The starting design is a 120-residue nanobody directed at aspartate kinase from Actinophytocola, and it has no well-defined seat on that target. Every structure and outcome described here is a model's prediction, untested by experiment. Residues are numbered sequentially along each chain, not by an antibody scheme.

Target, possibly a single domain of the enzyme: MHASSTAAKITVTGVPDHATAAVLRVVAEQGVVPGMVSRNPAGPVAVAFTVDRSAGPVVLAALGAARDRIGFRTVDLDDNVAVVMLTGAGLRADPVVPATFCEVLAREGVRLGLVSFDNARISATCGGHEAEATVRALREVFEVGRGVPTSRGWWRPSATIGR

Starting nanobody: QVQLVESGGGLVQPGGSLRLSCAASGFTFSDSWMSWVRQAPGEGFEWVSSILPDGNTFDGDSAKGRFTTSRDDAKNTLYLQMSNLQPEDTGVYYCATFPREGSRYHFDSWGQGTQVTVSS

Backbone model:
Amino acid sequence: MHASSTAAKITVTGVPDHATAAVLRVVAEQGVVPGMVSRNPAGPVAVAFTVDRSAGPVVLAALGAARDRIGFRTVDLDDNVAVVMLTGAGLRADPVVPATFCEVLAREGVRLGLVSFDNARISATCGGHEAEATVRALREVFEVGRGVPTSRGWWRPSATIGR
Amino acid sequence: QVQLVESGGGLVQPGGSLRLSCAASGFTFSDSWMSWVRQAPGEGFEWVSSILPDGNTFDGDSAKGRFTTSRDDAKNTLYLQMSNLQPEDTGVYYCATFPREGSRYHFDSWGQGTQVTVSS
């Protein structure tokens, strides 16, 4: 289980249909690699992603300077964001693992933001003030508890939960 | 109405100094994140520096060691002290404001800019 205490979330709204790449190009021009990139195509397009908190100012300023050229409506930065993550091998091999991850977040009252799921990592954003309790709850289930019930019995920690 | 008025630009010789000001009104300045951005002739915008409501500053590579950003919340004024100016610093300097709503900052606007010209 990992929590990043140094993340910020950038949200760009009203992005013209053809302009998502232009948004991301501005970010790349600052030497910044965004995380957890999401694009909501319904209604006005919204593009959201995470950056290191220290990079938030430069990305927000650069996108602000590009607003009229790209034609998006708004850009904002939320600087009170943490990324919690579960790392390990074979996370996609048992679908109960991601379901349990989301259940723990729900029990802690975490409003899910961006979520990323791949073979070696499950990540989610939460409010910065929620991070410690969320990490503690996830560790209790995935690192030190009785394990996670699966279709093949009990999953035991063979994955590293960390930061 | 948000208003941002930059001033203090001018012609200076290489190695010289200038102090830019940005007078702000129409929003809660003390809660706003402020930035300096510049544009050289024929080029895109370059981020110069930012200062948060708590006074912490972040400088772009071109500004490190030569420029100091400060704010006076009582006067609603943002400052950029520039020293050891070189011809490459020539351009129009803009201030930009990012007002706070809760934990979030959003881009609002920038001013009309002030011209800085560095030449002999």

Each trial changes the best binder so far, called the reference, and is compared with it.

Trial 1 changes Phe98 to Leu in CDR3. The binder bearing Leu98 is predicted to stick to the target less well than the reference. An aromatic ring gives way to a smaller, branched side chain, but neither version can be placed reliably, so contacts do not explain the loss. Phe98 stays.

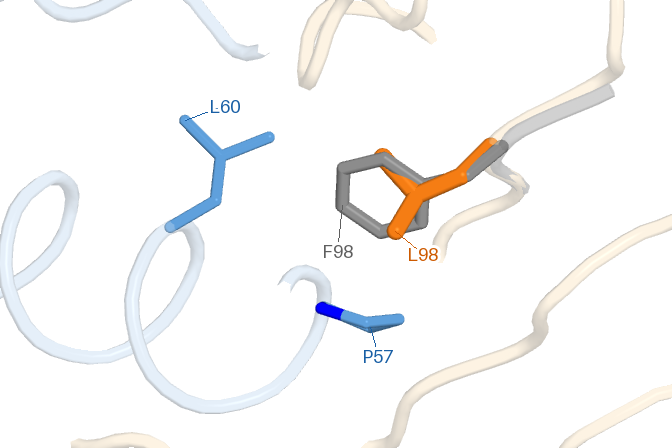
Phe98 to Leu near target Pro57 and Leu60, with the old binder laid onto the new pose, the old side chain gray, the new one orange and target residues blue. Throughout, dashed lines are the polar contacts of just the one model drawn; the discussion ignores those that don't recur across predictions.

Trial 2 changes Phe107 to Met, also in CDR3. The computed binding verdict: worsened. Methionine is still hydrophobic, though slimmer and more flexible than phenylalanine. With the binder's position uncertain before and after, there are no dependable contacts to compare. The starting design remains the reference.

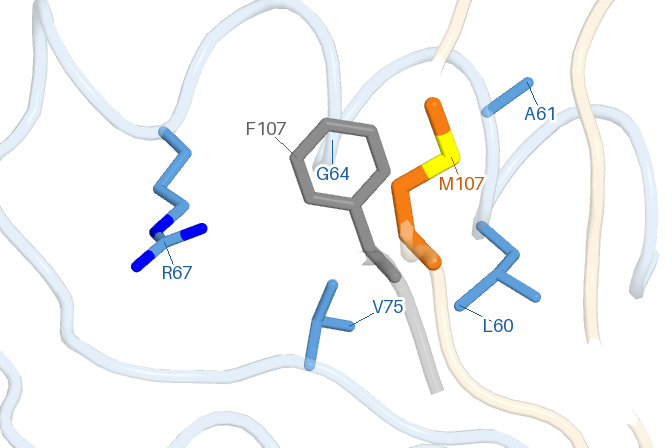
Phe107 to Met, with target Leu60, Ala61, Gly64, Arg67 and Val75.

Trial 3 changes Trp33 to Ile in CDR1 and Phe98 to Tyr in CDR3. Basically, the pair pushes predicted binding sharply upward. The previously unsettled binder now takes a definite position, with Tyr98 resting against Leu60 and Ala61 on a target helix and Ile33 just brushing target Pro57 and Leu77. Removing the bulky tryptophan may let the helix approach, and tyrosine adds a polar hydroxyl while keeping a ring for packing. The changes arrive together, so neither can take the credit alone. Both enter the reference.

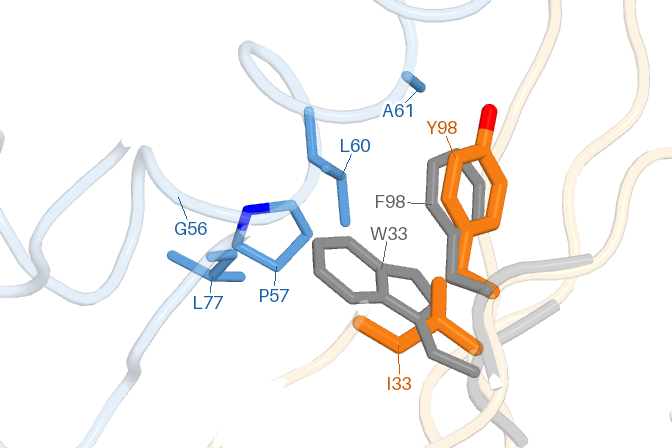
Trp33 to Ile and Phe98 to Tyr, with target Pro57, Leu60, Ala61 and Leu77.

Trial 4 changes Arg100 to Lys in CDR3. This is expected to leave binding about as it is. Arg100 forms a salt bridge with Asp79 in a target loop, whereas the shorter lysine keeps the positive charge but finds no lasting partner. The bridge therefore seems dispensable, at least while the charge remains. The reference keeps Arg100.

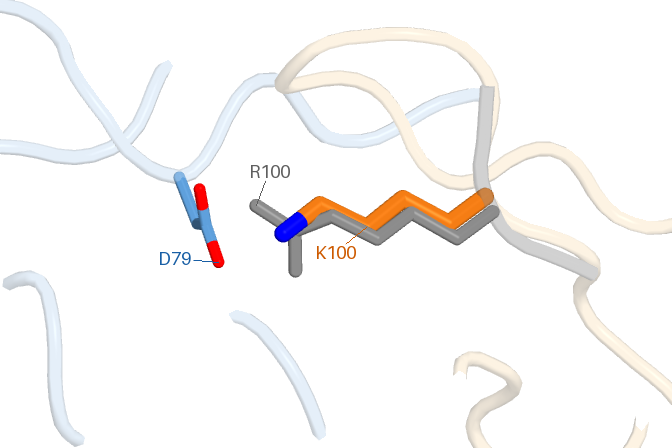
Arg100 to Lys, with target Asp79.

Trial 5 changes His106 to Phe in CDR3. Relative to the reference, this strengthens the modelled association with the target. Histidine only grazes Val75 and Asp76 on a target strand, while phenylalanine lies against Asp76. Even an acidic residue offers carbon atoms to pack against, and the larger, less polar ring may cover them better. Phe106 is carried forward.

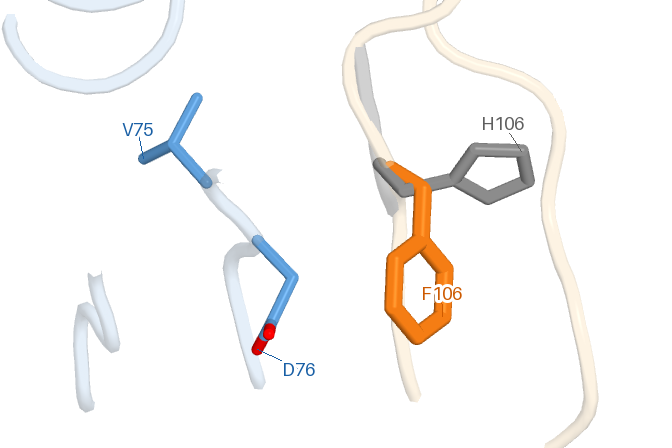
His106 to Phe, with target Val75 and Asp76.

Trial 6 changes Tyr105 to His in CDR3. The binder bearing His105 is predicted to stick far less well than the reference. Tyr105 holds target Leu77 in two ways, through packing and through a hydrogen bond between their backbones. With histidine, the binder has no clear placement. Histidine has the same backbone groups, so the likely cause is the side chain: a smaller, more polar ring may be a poor partner for leucine. Tyr105 stays.

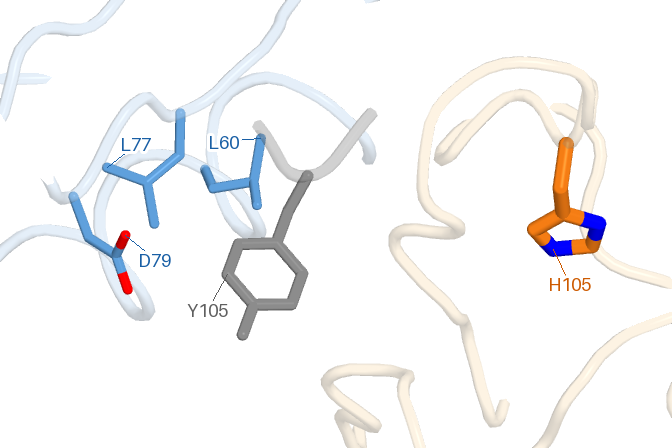
Tyr105 to His, laid onto the earlier pose, with target Leu60, Leu77 and Asp79.

Trial 7 changes Ile33 to Phe and Tyr98 to Phe. The predicted binding verdict: much worsened. In the reference, Ile33 lightly touches target Leu60 and Leu77, and Tyr98 sits against Leu60 and Ala61. The variant no longer settles on the target. A ring at position 33 may crowd the interface, the hydroxyl at 98 may matter, or both; this trial cannot separate them. Neither change is kept.

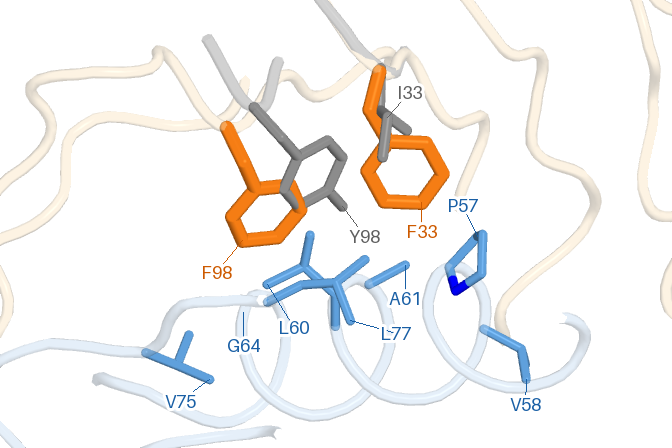
Ile33 to Phe and Tyr98 to Phe, laid onto the earlier pose, with target residues including Pro57, Leu60, Ala61 and Leu77.

Trial 8 changes Phe107 to Met again, now in a binder carrying Ile33, Tyr98 and Phe106. Basically, the change pushes computed binding upward. Phe107 packs against Gly64 and Arg67 on the target helix and makes a backbone hydrogen bond with target Val75. Met107 keeps that bond and the Arg67 contact, and trades Gly64 for packing against Thr74 and Val75 on the strand. Elsewhere, binder Ile33 closes onto target Pro57 and binder Ser103 onto target Asn80, while Tyr98 loses its packing with target Ala61.

A flexible chain may fit between helix and strand better than a rigid ring. The same change is unfavorable in trial 2, which suggests that its benefit depends on the rest of the interface being in place. Met107 joins the reference.

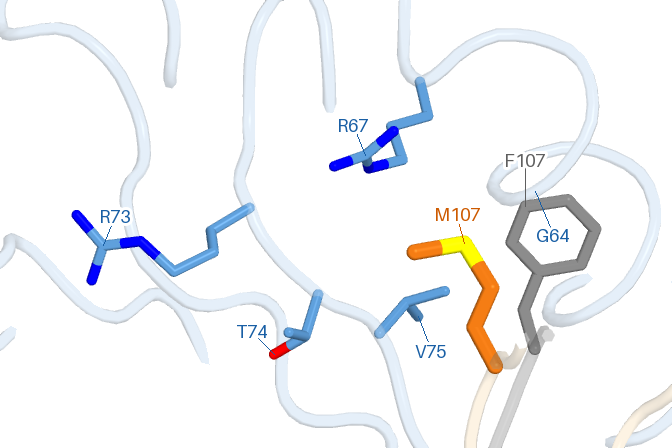
Phe107 to Met, with target Gly64, Arg67, Arg73, Thr74 and Val75.

Trial 9 changes Tyr98 to Leu and Ser103 to His, both in CDR3. The pair is expected to weaken binding greatly. Tyr98 covers target Leu60, while Ser103 hydrogen-bonds to target Asp78, pairs its backbone with that of Asp79 and nestles against Asn80. The variant cannot be positioned with confidence. Leucine may cover the helix less well, and histidine may be too large for serine's place, but their shares of the loss are unknown. Both are dropped.

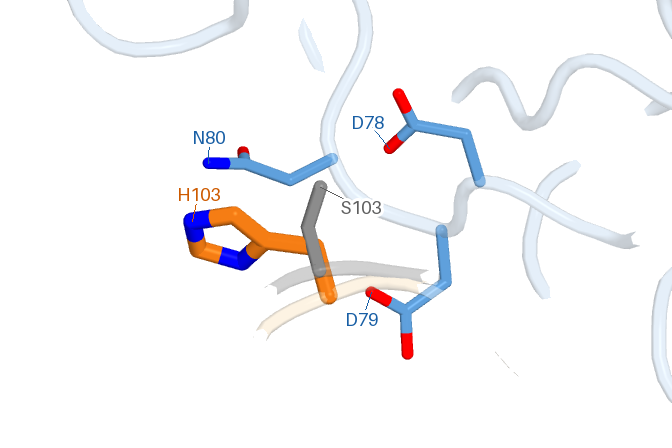
Ser103 to His, with target Asp78, Asp79 and Asn80.

Trial 10 changes Phe58 to Leu in CDR2 and Phe106 to Tyr in CDR3. Relative to the reference, the pair leaves the predicted association essentially unaltered. Binder Leu58 keeps the contact that phenylalanine makes with target Pro57 and adds one with target Val58. Tyr106 only skims target Val75 and Asp76, where Phe106 packs against Asp76. A small gain and a small loss may cancel, or both changes may be neutral. The reference keeps both phenylalanines.

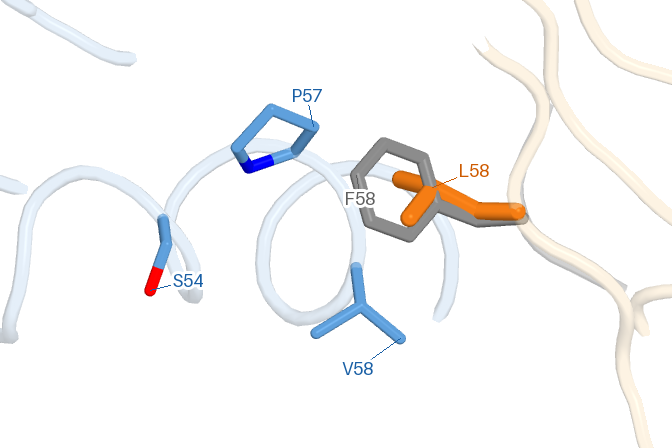
Binder Phe58 to Leu, with target Ser54, Pro57 and Val58.

Trial 11 changes Tyr98 to Arg and Arg100 to Gln. The binder bearing both is modelled as sticking far less well than the reference. The original residues supply packing against target Leu60 and the salt bridge to target Asp79, and the variant has no dependable binding position. A charge beside the nonpolar leucine is a plausible cause, since trial 4 suggests the bridge can be spared. Unlike lysine, however, glutamine also removes the charge at 100, so either change could contribute. Neither is retained.

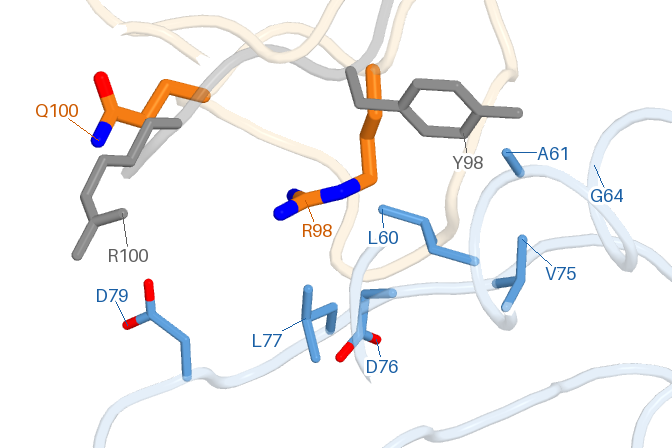
Tyr98 to Arg and Arg100 to Gln, laid onto the earlier pose, with target residues including Leu60, Ala61 and Asp79.

Trial 12 changes Tyr98 to Leu and Gly102 to Arg in CDR3. The computed binding verdict: greatly worsened. Tyr98 leans on target Leu60, Gly102 has no persistent target contact, and the variant's placement is uncertain. Leu98 has now appeared in three unfavorable trials, which casts suspicion on losing the ring. Still, glycine permits backbone turns that arginine disfavors, so the loop's shape could also suffer. The reference is unchanged.

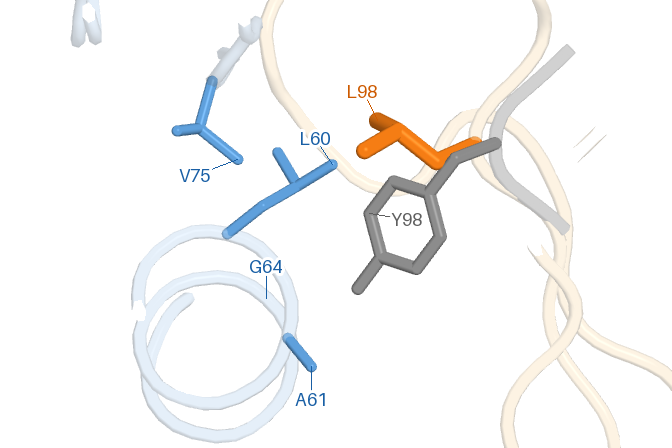
Tyr98 to Leu, laid onto the earlier pose, with target Leu60, Ala61, Gly64 and Val75.

Trial 13 changes Ser103 to Val and Arg104 to Met in CDR3. Basically, the pair pushes predicted binding steeply downward. Ser103 hydrogen-bonds with target Asp78 and Asp79, and Arg104 forms a salt bridge with target Asp76 while lying against Asp78. The replacements offer neither hydroxyl nor charge, and the binder loses its defined seat. This acidic stretch probably prefers polar partners, though the two changes are not tested separately. Both are discarded.

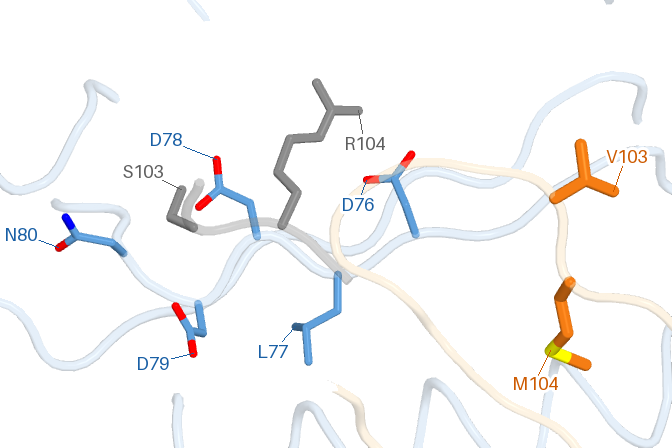
Ser103 to Val and Arg104 to Met, laid onto the earlier pose, with target Asp76 through Asn80.

Trial 14 changes Leu52 to Tyr and Phe58 to Val, both in CDR2. Together they are expected to weaken binding severely. Both original residues press on target Pro57. Tyr52 still does, but the binder's new Val58 makes no stable target contact, and Met107 loses its packing against target Thr74. Valine may be too short to reach the proline, or the larger tyrosine may shift the binder enough to disturb CDR3. The reference keeps Leu52 and Phe58.

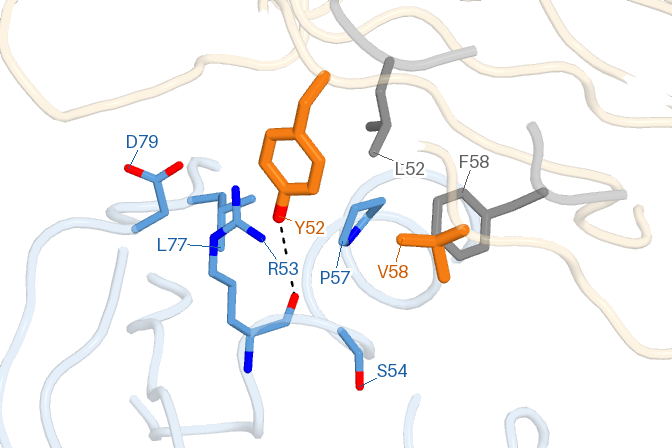
Leu52 to Tyr and Phe58 to Val, with target Arg53, Ser54, Pro57, Leu77 and Asp79.

Trial 15 changes Tyr98 to Glu. Relative to the reference, this greatly weakens the computed association. The ring that covers target Leu60 is gone, and no reliable arrangement of the complex remains. Here the loss belongs to position 98 alone. Burying a carboxylate against a nonpolar helix face is probably costly, and the target's nearby aspartates may add repulsion. Tyr98 stays.

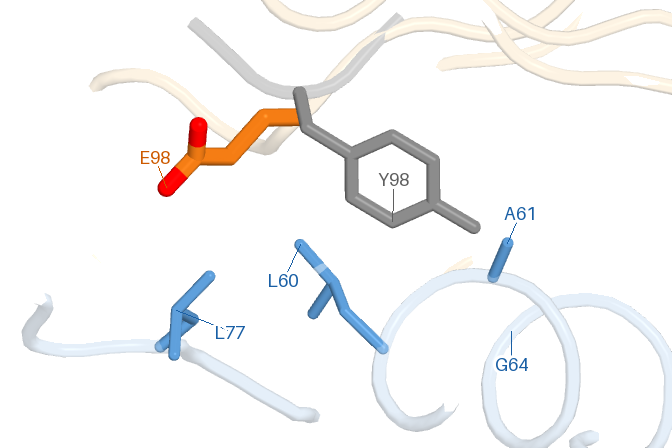
Tyr98 to Glu, laid onto the earlier pose, with target Leu60, Ala61, Gly64 and Leu77.

Trial 16 changes Tyr105 to Lys. The binder bearing Lys105 is predicted to stick much less well than the reference. Tyrosine's packing and backbone hydrogen bond with target Leu77 give way to an unresolved placement. Taken with histidine in trial 6, this suggests that the position needs a broad, largely nonpolar ring, which may also hold the backbone in line. The change is not kept.

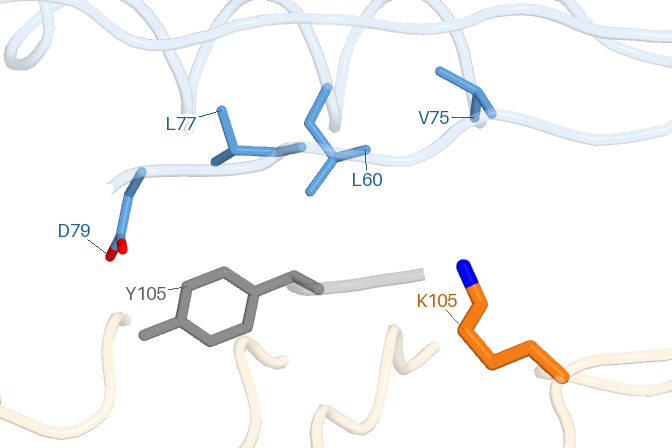
Tyr105 to Lys, laid onto the earlier pose, with target Leu60, Val75, Leu77 and Asp79.

The best design overall is the reference from trial 8, carrying Trp33 to Ile, Phe98 to Tyr, His106 to Phe and Phe107 to Met. It is predicted to bind far better than the start, with a confidently modelled interface.

Final nanobody: QVQLVESGGGLVQPGGSLRLSCAASGFTFSDSIMSWVRQAPGEGFEWVSSILPDGNTFDGDSAKGRFTTSRDDAKNTLYLQMSNLQPEDTGVYYCATYPREGSRYFMDSWGQGTQVTVSS

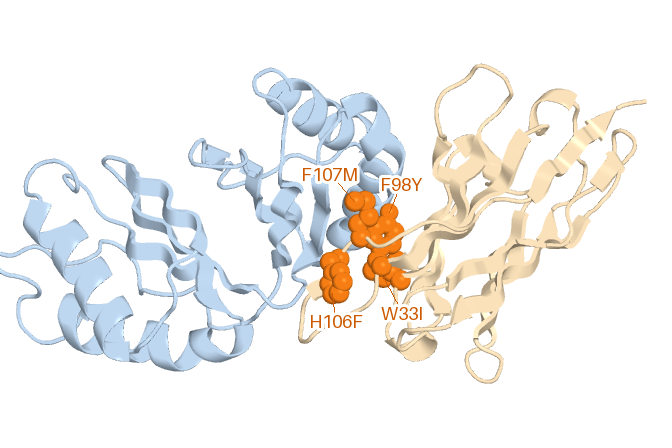
The whole final complex, with the target pale blue, the binder pale orange and side chains that differ from the start as orange spheres.

The predictions favor a binder whose CDR3 runs along the target from Val75 to Asp79, with backbone hydrogen bonds from binder positions 107, 105 and 103. Along that stretch they favor flexible, hydrophobic Met107 between helix and strand once the binder is seated, a phenyl ring over histidine at 106, and Tyr105 against target Leu77. Small, polar Ser103 and positive Arg104 suit the target's aspartates, although the evidence comes from paired changes. Position 100 accepts either arginine or lysine.

Against the target helix, the predictions favor Tyr98 on Leu60, together with compact Ile33 and the hydrophobic pair Leu52 and Phe58 around Pro57. Leucine at binder position 58 is tolerated alongside Tyr106. The binder's framework adds contacts that no trial probes: Trp47 with target Val58 and Ala61, Val37 and Trp110 with target Ala65, and Phe45 with target Asp68. The clearest things to avoid in the binder, by these predictions, are glutamate at 98 and histidine or lysine at 105. Paired changes also warn against other replacements for Tyr98, an aromatic ring at 33, nonpolar residues at both 103 and 104, and a larger residue at 52 combined with a shorter one at 58.